The target was a type II toxin-antitoxin system toxin of the RelE/ParE family from Streptomycetaceae, or possibly one domain of it. Its site consisted mainly of strands, bordered by loops and a short stretch of helix.

Target sequence: MSYRVQSLWQVQQKIKSLSAEGQSAYASLTRSLASDPWHVGNPTRSKNIRISGFFELYEATFQIEETHVTVTIIEVR

Starting design, a 77-residue minibinder: SEEAKRFAKNLTPSEVRILARTLGTYVRDEDPKEDNEEDDDLAYYLIEILDEAVKIHPEFKKKFEKIKKKYEEKKAQ

This is the structural model for those sequences.
């Protein structure tokens, strides 16, 4: 069963500002998150909150909620 | 901050709930015995946004204040 991947509105706006390559890399990140988010990026001090680079110096911060089988991307910096 | 106010204005109730859960997970998963030096920027980022968001979505105020108090207690150690 795959995870549902969602993002905050401000994350979506940030992604829209990226090049076509950046948006493609983000799409690839979301597919990886849907498949197995525990092997994407590195944990913060909270094991359920992780950070992964996906394009140039851009990084996404996301939270895994196992009880809802959901990944939420809360920040792209 | 003005950025936090702008961010909060664009949040739906569902997104406010997600951010409060993220902060709660981040605070809860702190393990005193695993005292790794980590950047508190994520916690400050979420608290700043949620301070403004609960003014607009007061149904989350009690839960947020409980989480924020727990965070402050852990920082005081």
């Amino acid at each position: 069963m795959s995870y549902r991947v969602q993002s905050l509105w401000q994350v979506q706006q940030k992604i829209k500002s990226l090049s076509a390559e950046g948006q493609s890399a983000y799409a690839s990140l979301t597919r990886s998150l849907a498949s197995d988010p525990w092997h994407v990026g590195n944990p913060t001090r909270s094991k359920n909150i992780r950070i992964s680079g996906f394009f140039e110096l851009y990084e996404a911060t996301f939270q895994i909620e196992e009880t809802h089988v959901t990944v939420t991307i809360i920040e792209v910096r | 901050s003005e950025e936090a106010k702008r961010f909060a204005k664009n949040l739906t109730p569902s997104e406010v709930r997600i951010l409060a859960r993220t902060l709660g997970t981040y605070v809860r998963d702190e393990d005193p015995k695993e005292d790794n030096e980590e950047d508190d920027d994520l916690a400050y980022y979420l608290i700043e946004i949620l301070d403004e968001a609960v003014k607009i979505h007061p149904e989350f105020k009690k839960k947020f204040e409980k989480i924020k108090k727990k965070y402050e207690e852990k920082k005081a150690q």

On the target, the strands contributed Q6, S7, I49, T61, Q63, E65, T72, I74, E75 and R77, the loops L8, T44, R45, S46 and N48, and the helix W9 and Q10. All complexes were modeled and all binding outcomes predicted from them, with nothing measured. Each candidate was made from the best design so far and compared with it.

The first candidate carried D40S in a binder loop. The starting design could not be placed reliably on the target, so D40 had no assignable contacts. The prediction was essentially unchanged. Placement remained uncertain with serine, and the swap was not kept.

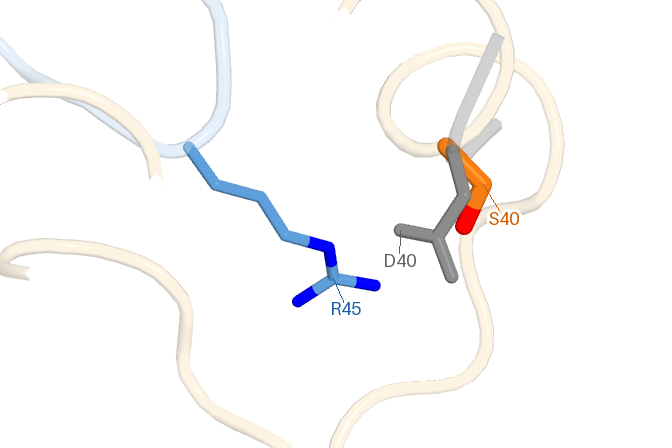
The binder's D40S swap near target R45, with the old side chain in gray, the new one in orange and target residues in blue. The close-ups each come from a single predicted structure, whose polar contacts are dashed; the text counts only contacts that most of the models share.

Y26M exchanged a tyrosine in the binder's second helix, whose partners were likewise unknown, for methionine. The result was a predicted gain, and this became the best design so far. M26 rested against target I49. A flexible, nonpolar side chain may have settled readily against isoleucine in this background, although there was no reliable earlier complex for comparison.

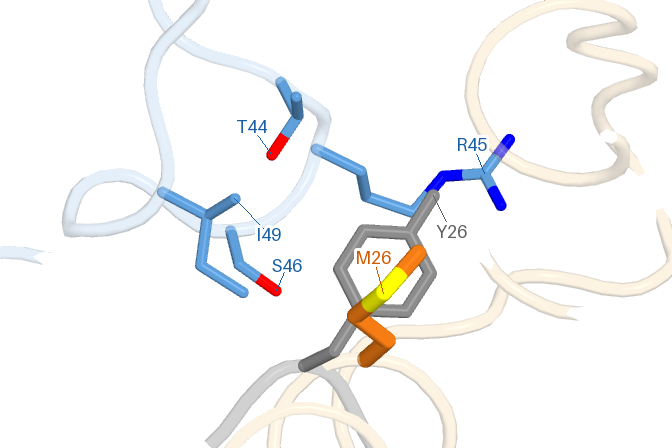
Binder swap Y26M with target T44, R45, S46 and I49.

The next swap, E30F, replaced a binder loop glutamate that formed a salt bridge with target R45. A large predicted gain followed, and F30 was carried forward. The ring only grazed R45, but elsewhere binder R6 and F7 came to lie against target W9, and binder Y45 formed a hydrogen bond to target Q10. The benefit therefore seemed to come from how the whole binder was seated, more than from the ring's own contact.

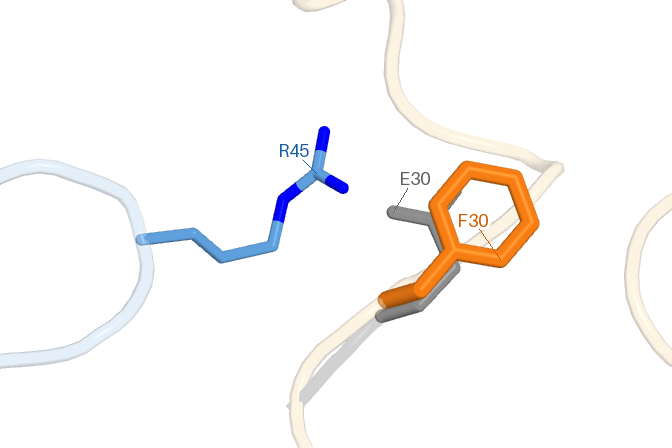
Binder swap E30F beside target R45.

In the binder's second helix, T25Y put a large aromatic residue in place of a threonine that lay against target I49. This gave a predicted loss. Y25 contacted target Q63 instead and made a backbone hydrogen bond to target S46, while binder D39 gained packing and a salt bridge with target R45. These additions did not compensate, suggesting that the compact threonine fitted better beside I49.

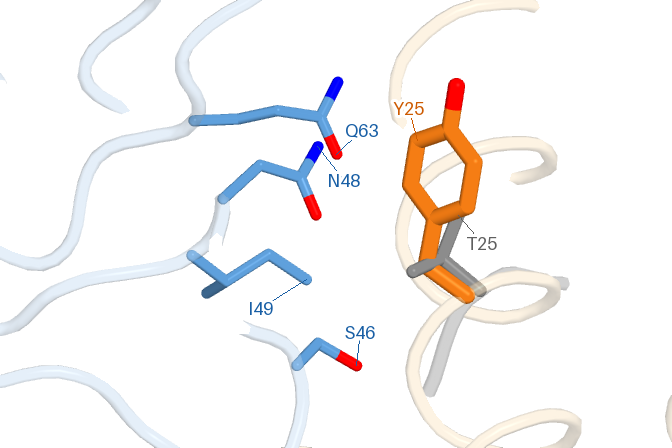
Binder swap T25Y among target S46, N48, I49 and Q63.

One candidate combined D35S and D39H in the binder's loop. D35 had only brushed target R45, whereas D39 had hydrogen-bonded to that residue's backbone. Together the swaps produced a large predicted loss. S35 remained marginal, and H39 lay against R45 and hydrogen-bonded to target S46. Binder L42 reached target I74, but binder R6 left target W9. Removing two negative charges near an arginine was plausibly unfavorable, though neither swap could be blamed individually.

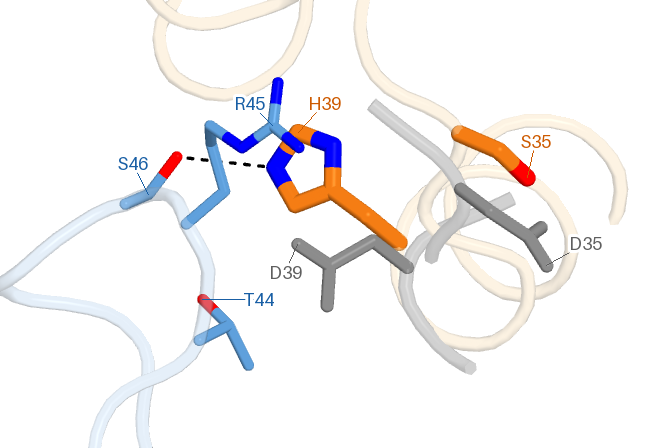
Binder swaps D35S and D39H with target T44, R45 and S46.

E15I introduced a nonpolar residue into the binder's second helix, where glutamate had leaned on target L8. The outcome was a predicted loss. I15 made only glancing contact with target Q6 and L8, and binder T25 lost target I49, although binder D39 gained packing and a salt bridge with target R45. The shorter, branched isoleucine probably lacked the reach of glutamate, despite being a natural chemical match for leucine.

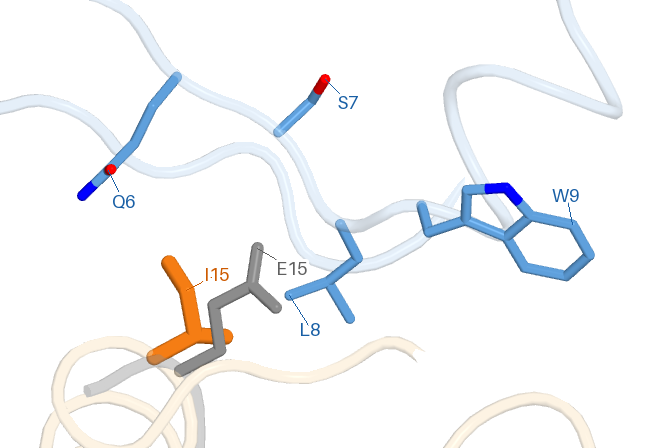
Binder swap E15I alongside target Q6, S7, L8 and W9.

F30Q replaced the binder's loop phenylalanine, in light contact with target R45, with polar glutamine. The predicted loss was large. Q30 touched R45 just as lightly. Binder D39 lost its hydrogen bond to the R45 backbone, and binder Y45 gained one to the backbone of target I74. These modest changes did not explain the size of the loss, which may have reflected a role for phenylalanine in shaping the loop.

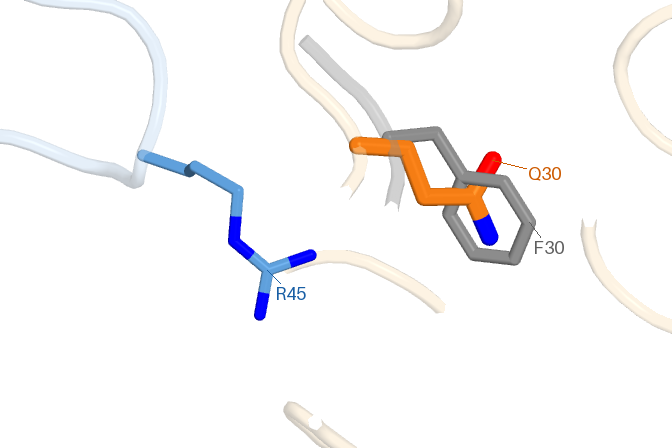
Binder swap F30Q next to target R45.

With I18S, a small polar residue replaced an isoleucine in the binder's second helix that sat against target T72. This candidate showed a large predicted loss, and its position on the target became uncertain. The isoleucine had probably supplied a nonpolar anchor on the target's strands, and serine, a poorer helix former, may also have loosened the helix.

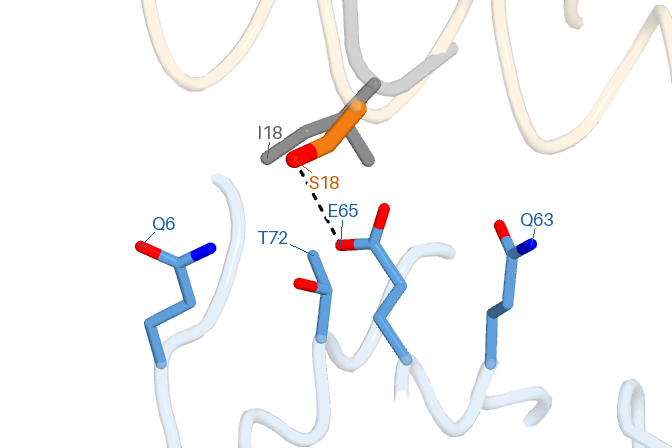
Binder swap I18S facing target Q6, Q63, E65 and T72.

D29I and D31G were made together. Binder D29, in the second helix, contacted target R45 and S46 and hydrogen-bonded to S46, while D31 in the following loop only skimmed R45. The pair brought a large predicted loss, leaving no dependable arrangement of the complex. An isoleucine side chain cannot make that hydrogen bond, glycine adds flexibility, and both swaps removed negative charge near R45. Any of these could have contributed.

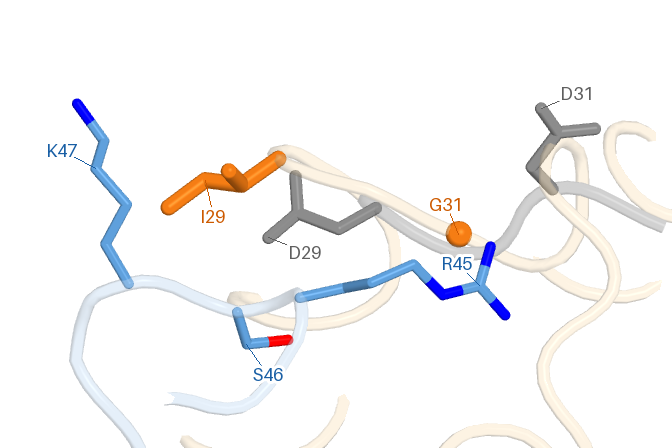
Binder swaps D29I and D31G with target R45, S46 and K47.

F30W enlarged the binder's aromatic loop residue, which lay at the fringe of target R45. It led to a large predicted loss. W30 made fuller contact with R45, and binder D39 added packing and a salt bridge there. However, binder F7 shifted from target W9 to L8, and binder Y45 lost its hydrogen bond to target Q10. The bulkier ring apparently improved local contact at the expense of the fit elsewhere.

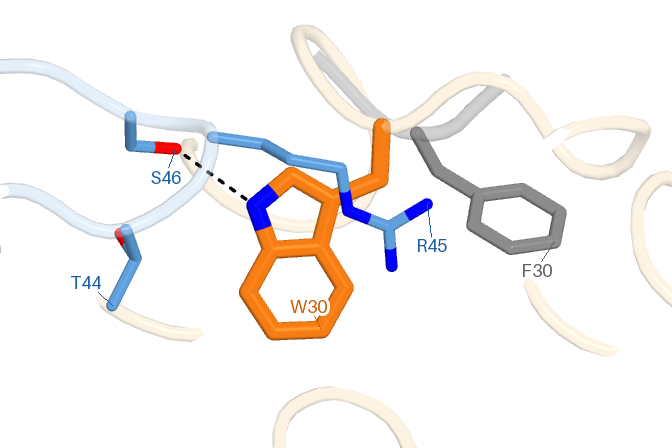
Binder swap F30W near target T44, R45 and S46.

M26Y returned tyrosine to the binder position where methionine contacted target I49. A large predicted gain made this the best design so far. Y26 lay against both I49 and target R45 and made a backbone hydrogen bond to the latter. Binder F30 closed onto R45, and binder D35 and D40 formed salt bridges with it. Hydrogen bonds from binder E34 and D39 to R45 disappeared, as did a salt bridge between binder E38 and target R77. Because methionine had been preferred when binder position 30 was glutamate, tyrosine's advantage appeared to depend on F30, perhaps because the two rings together organized the loop around R45.

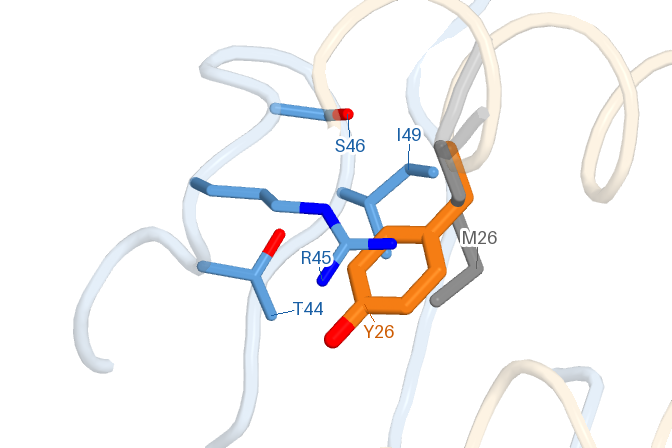
Binder swap M26Y with target T44, R45, S46 and I49.

In the binder's third helix, D41E lengthened an aspartate that scarcely reached target R77. The prediction stayed about level, and the swap was set aside. E41 did form a salt bridge with R77, but the cost of desolvating and ordering the charged side chains may have offset the attraction.

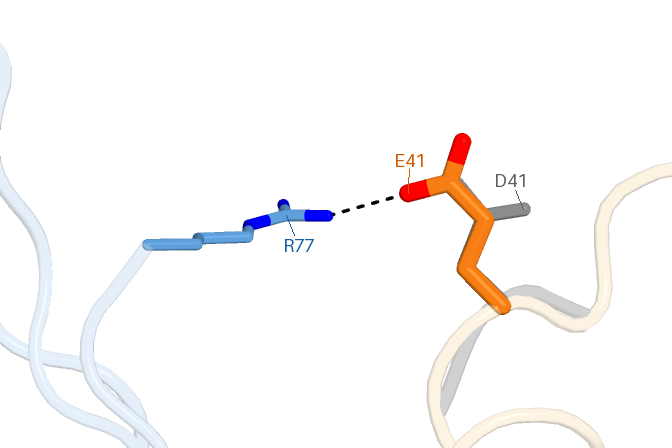
Binder swap D41E opposite target R77.

T12S removed a methyl group from the loop between the binder's first two helices, at a residue with no persistent target contact. A predicted loss resulted. S12 had no lasting partner either, yet binder T22 lost target I74, and binder T25 lost both its contact with target I49 and its backbone hydrogen bond to target S46. The threonine may have helped indirectly by positioning the second helix.

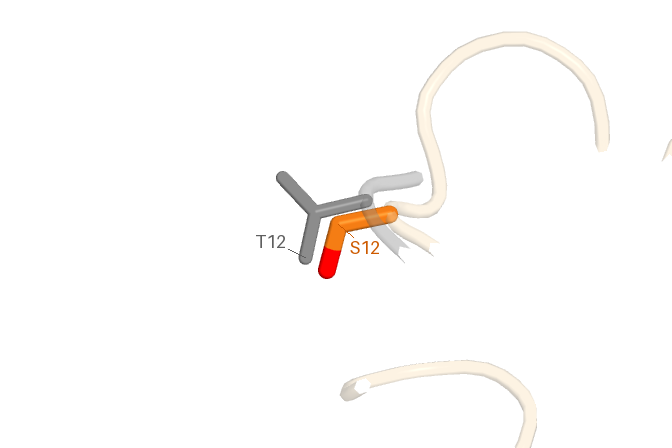
Binder swap T12S, with no target residue near enough to be drawn.

F30D placed an acid where the binder's phenylalanine now rested on target R45. This produced a large predicted loss. Despite its complementary charge, D30 held no stable target contact. Binder Y26 lost its packing with R45 and binder D35 its salt bridge, although binder D39 gained both, and binder F7 slid from target W9 to L8. With glutamate, glutamine and tryptophan also faring worse than phenylalanine, the position seemed to need a nonpolar ring of moderate size.

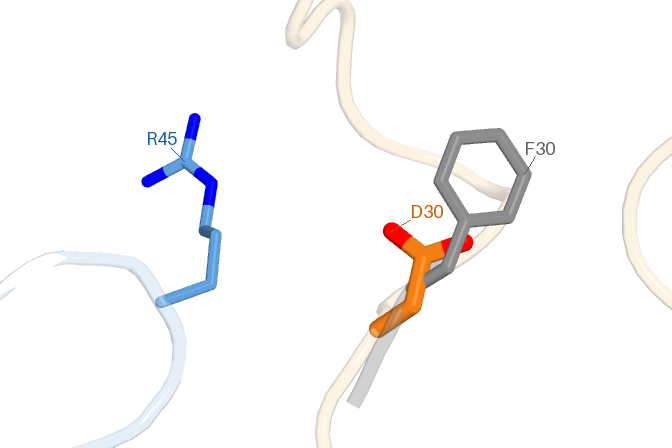
Binder swap D30 in place of F30 (F30D), beside target R45.

N10G removed a side chain in the binder's first helix that lay against target W9. The candidate registered a predicted loss. G10 retained only faint contact with W9, and binder F7 moved from W9 to target L8. Binder T22 also lost target I74, and binder Y45 its hydrogen bond to target Q10. Glycine probably left the tryptophan less covered and made the helix less stable.

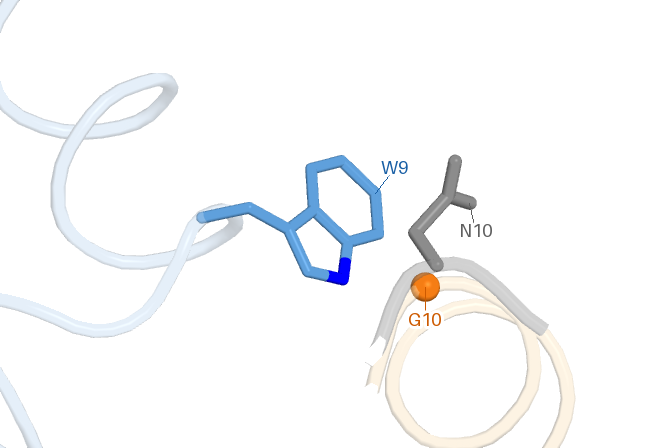
Binder swap N10G next to target W9.

Another candidate paired F7I with D41E. Binder F7, in the first helix, contacted target W9 and Q10, and binder D41 was only just within reach of target R77. The combination gave a predicted gain, and both swaps were kept. I7 contacted Q10 alone, and E41 formed a salt bridge with R77. Binder E15 gained a hydrogen bond to the W9 backbone and binder Y45 settled against target I74, while binder T22 lost target I49 and I74. Since D41E alone had changed little, the smaller residue at position 7 probably helped the binder seat itself, either independently or together with E41.

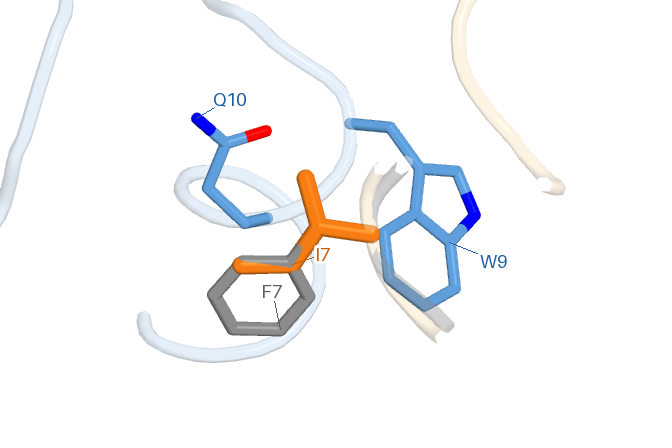
Binder swap F7I with target W9 and Q10.

That candidate was the best overall. It differed from the start by F7I, E30F and D41E, with tyrosine restored at position 26, and it showed a large predicted gain over the start and a confidently modeled interface.

Final design: SEEAKRIAKNLTPSEVRILARTLGTYVRDFDPKEDNEEDDELAYYLIEILDEAVKIHPEFKKKFEKIKKKYEEKKAQ

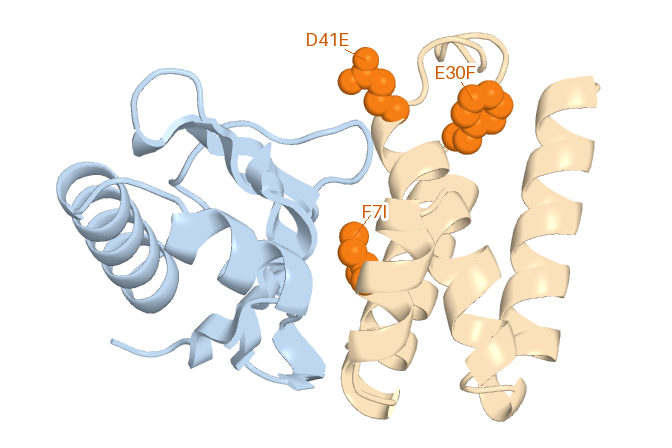
The whole final complex, with the target in pale blue, the binder in pale orange and side chains that differ from the start as orange spheres.

Overall, the predictions favored a binder helix laid across the target's strands, with nonpolar I18 on target T72, L19 on target L8 and I74, and compact T25 on target I49. Along that helix, binder R21 paired with target E65 and binder T22 hydrogen-bonded to target Q63. Around target R45 and S46, they favored the binder's aromatic pair Y26 and F30, accompanied by the acids D29, D35 and D40. Target L8, W9 and Q10 were best met by binder R6, I7, N10 and the long side chain of E15. From the third helix, binder L42 covered target T61, binder Y45 spanned target Q10, I74 and E75, and binder E41 reached target R77, though that salt bridge offered little alone. The roles of binder R6, L19, R21, T22, L42 and Y45 rested on modeled contacts only, as none was varied.

The predictions disfavored shrinking binder positions 10, 12 or 18, placing isoleucine at 15 or a bulky ring at 25, removing pairs of acids near target R45, and replacing F30 with a polar residue or a larger ring. Above all, they favored side chains that kept the whole interface seated over those that merely added a local contact.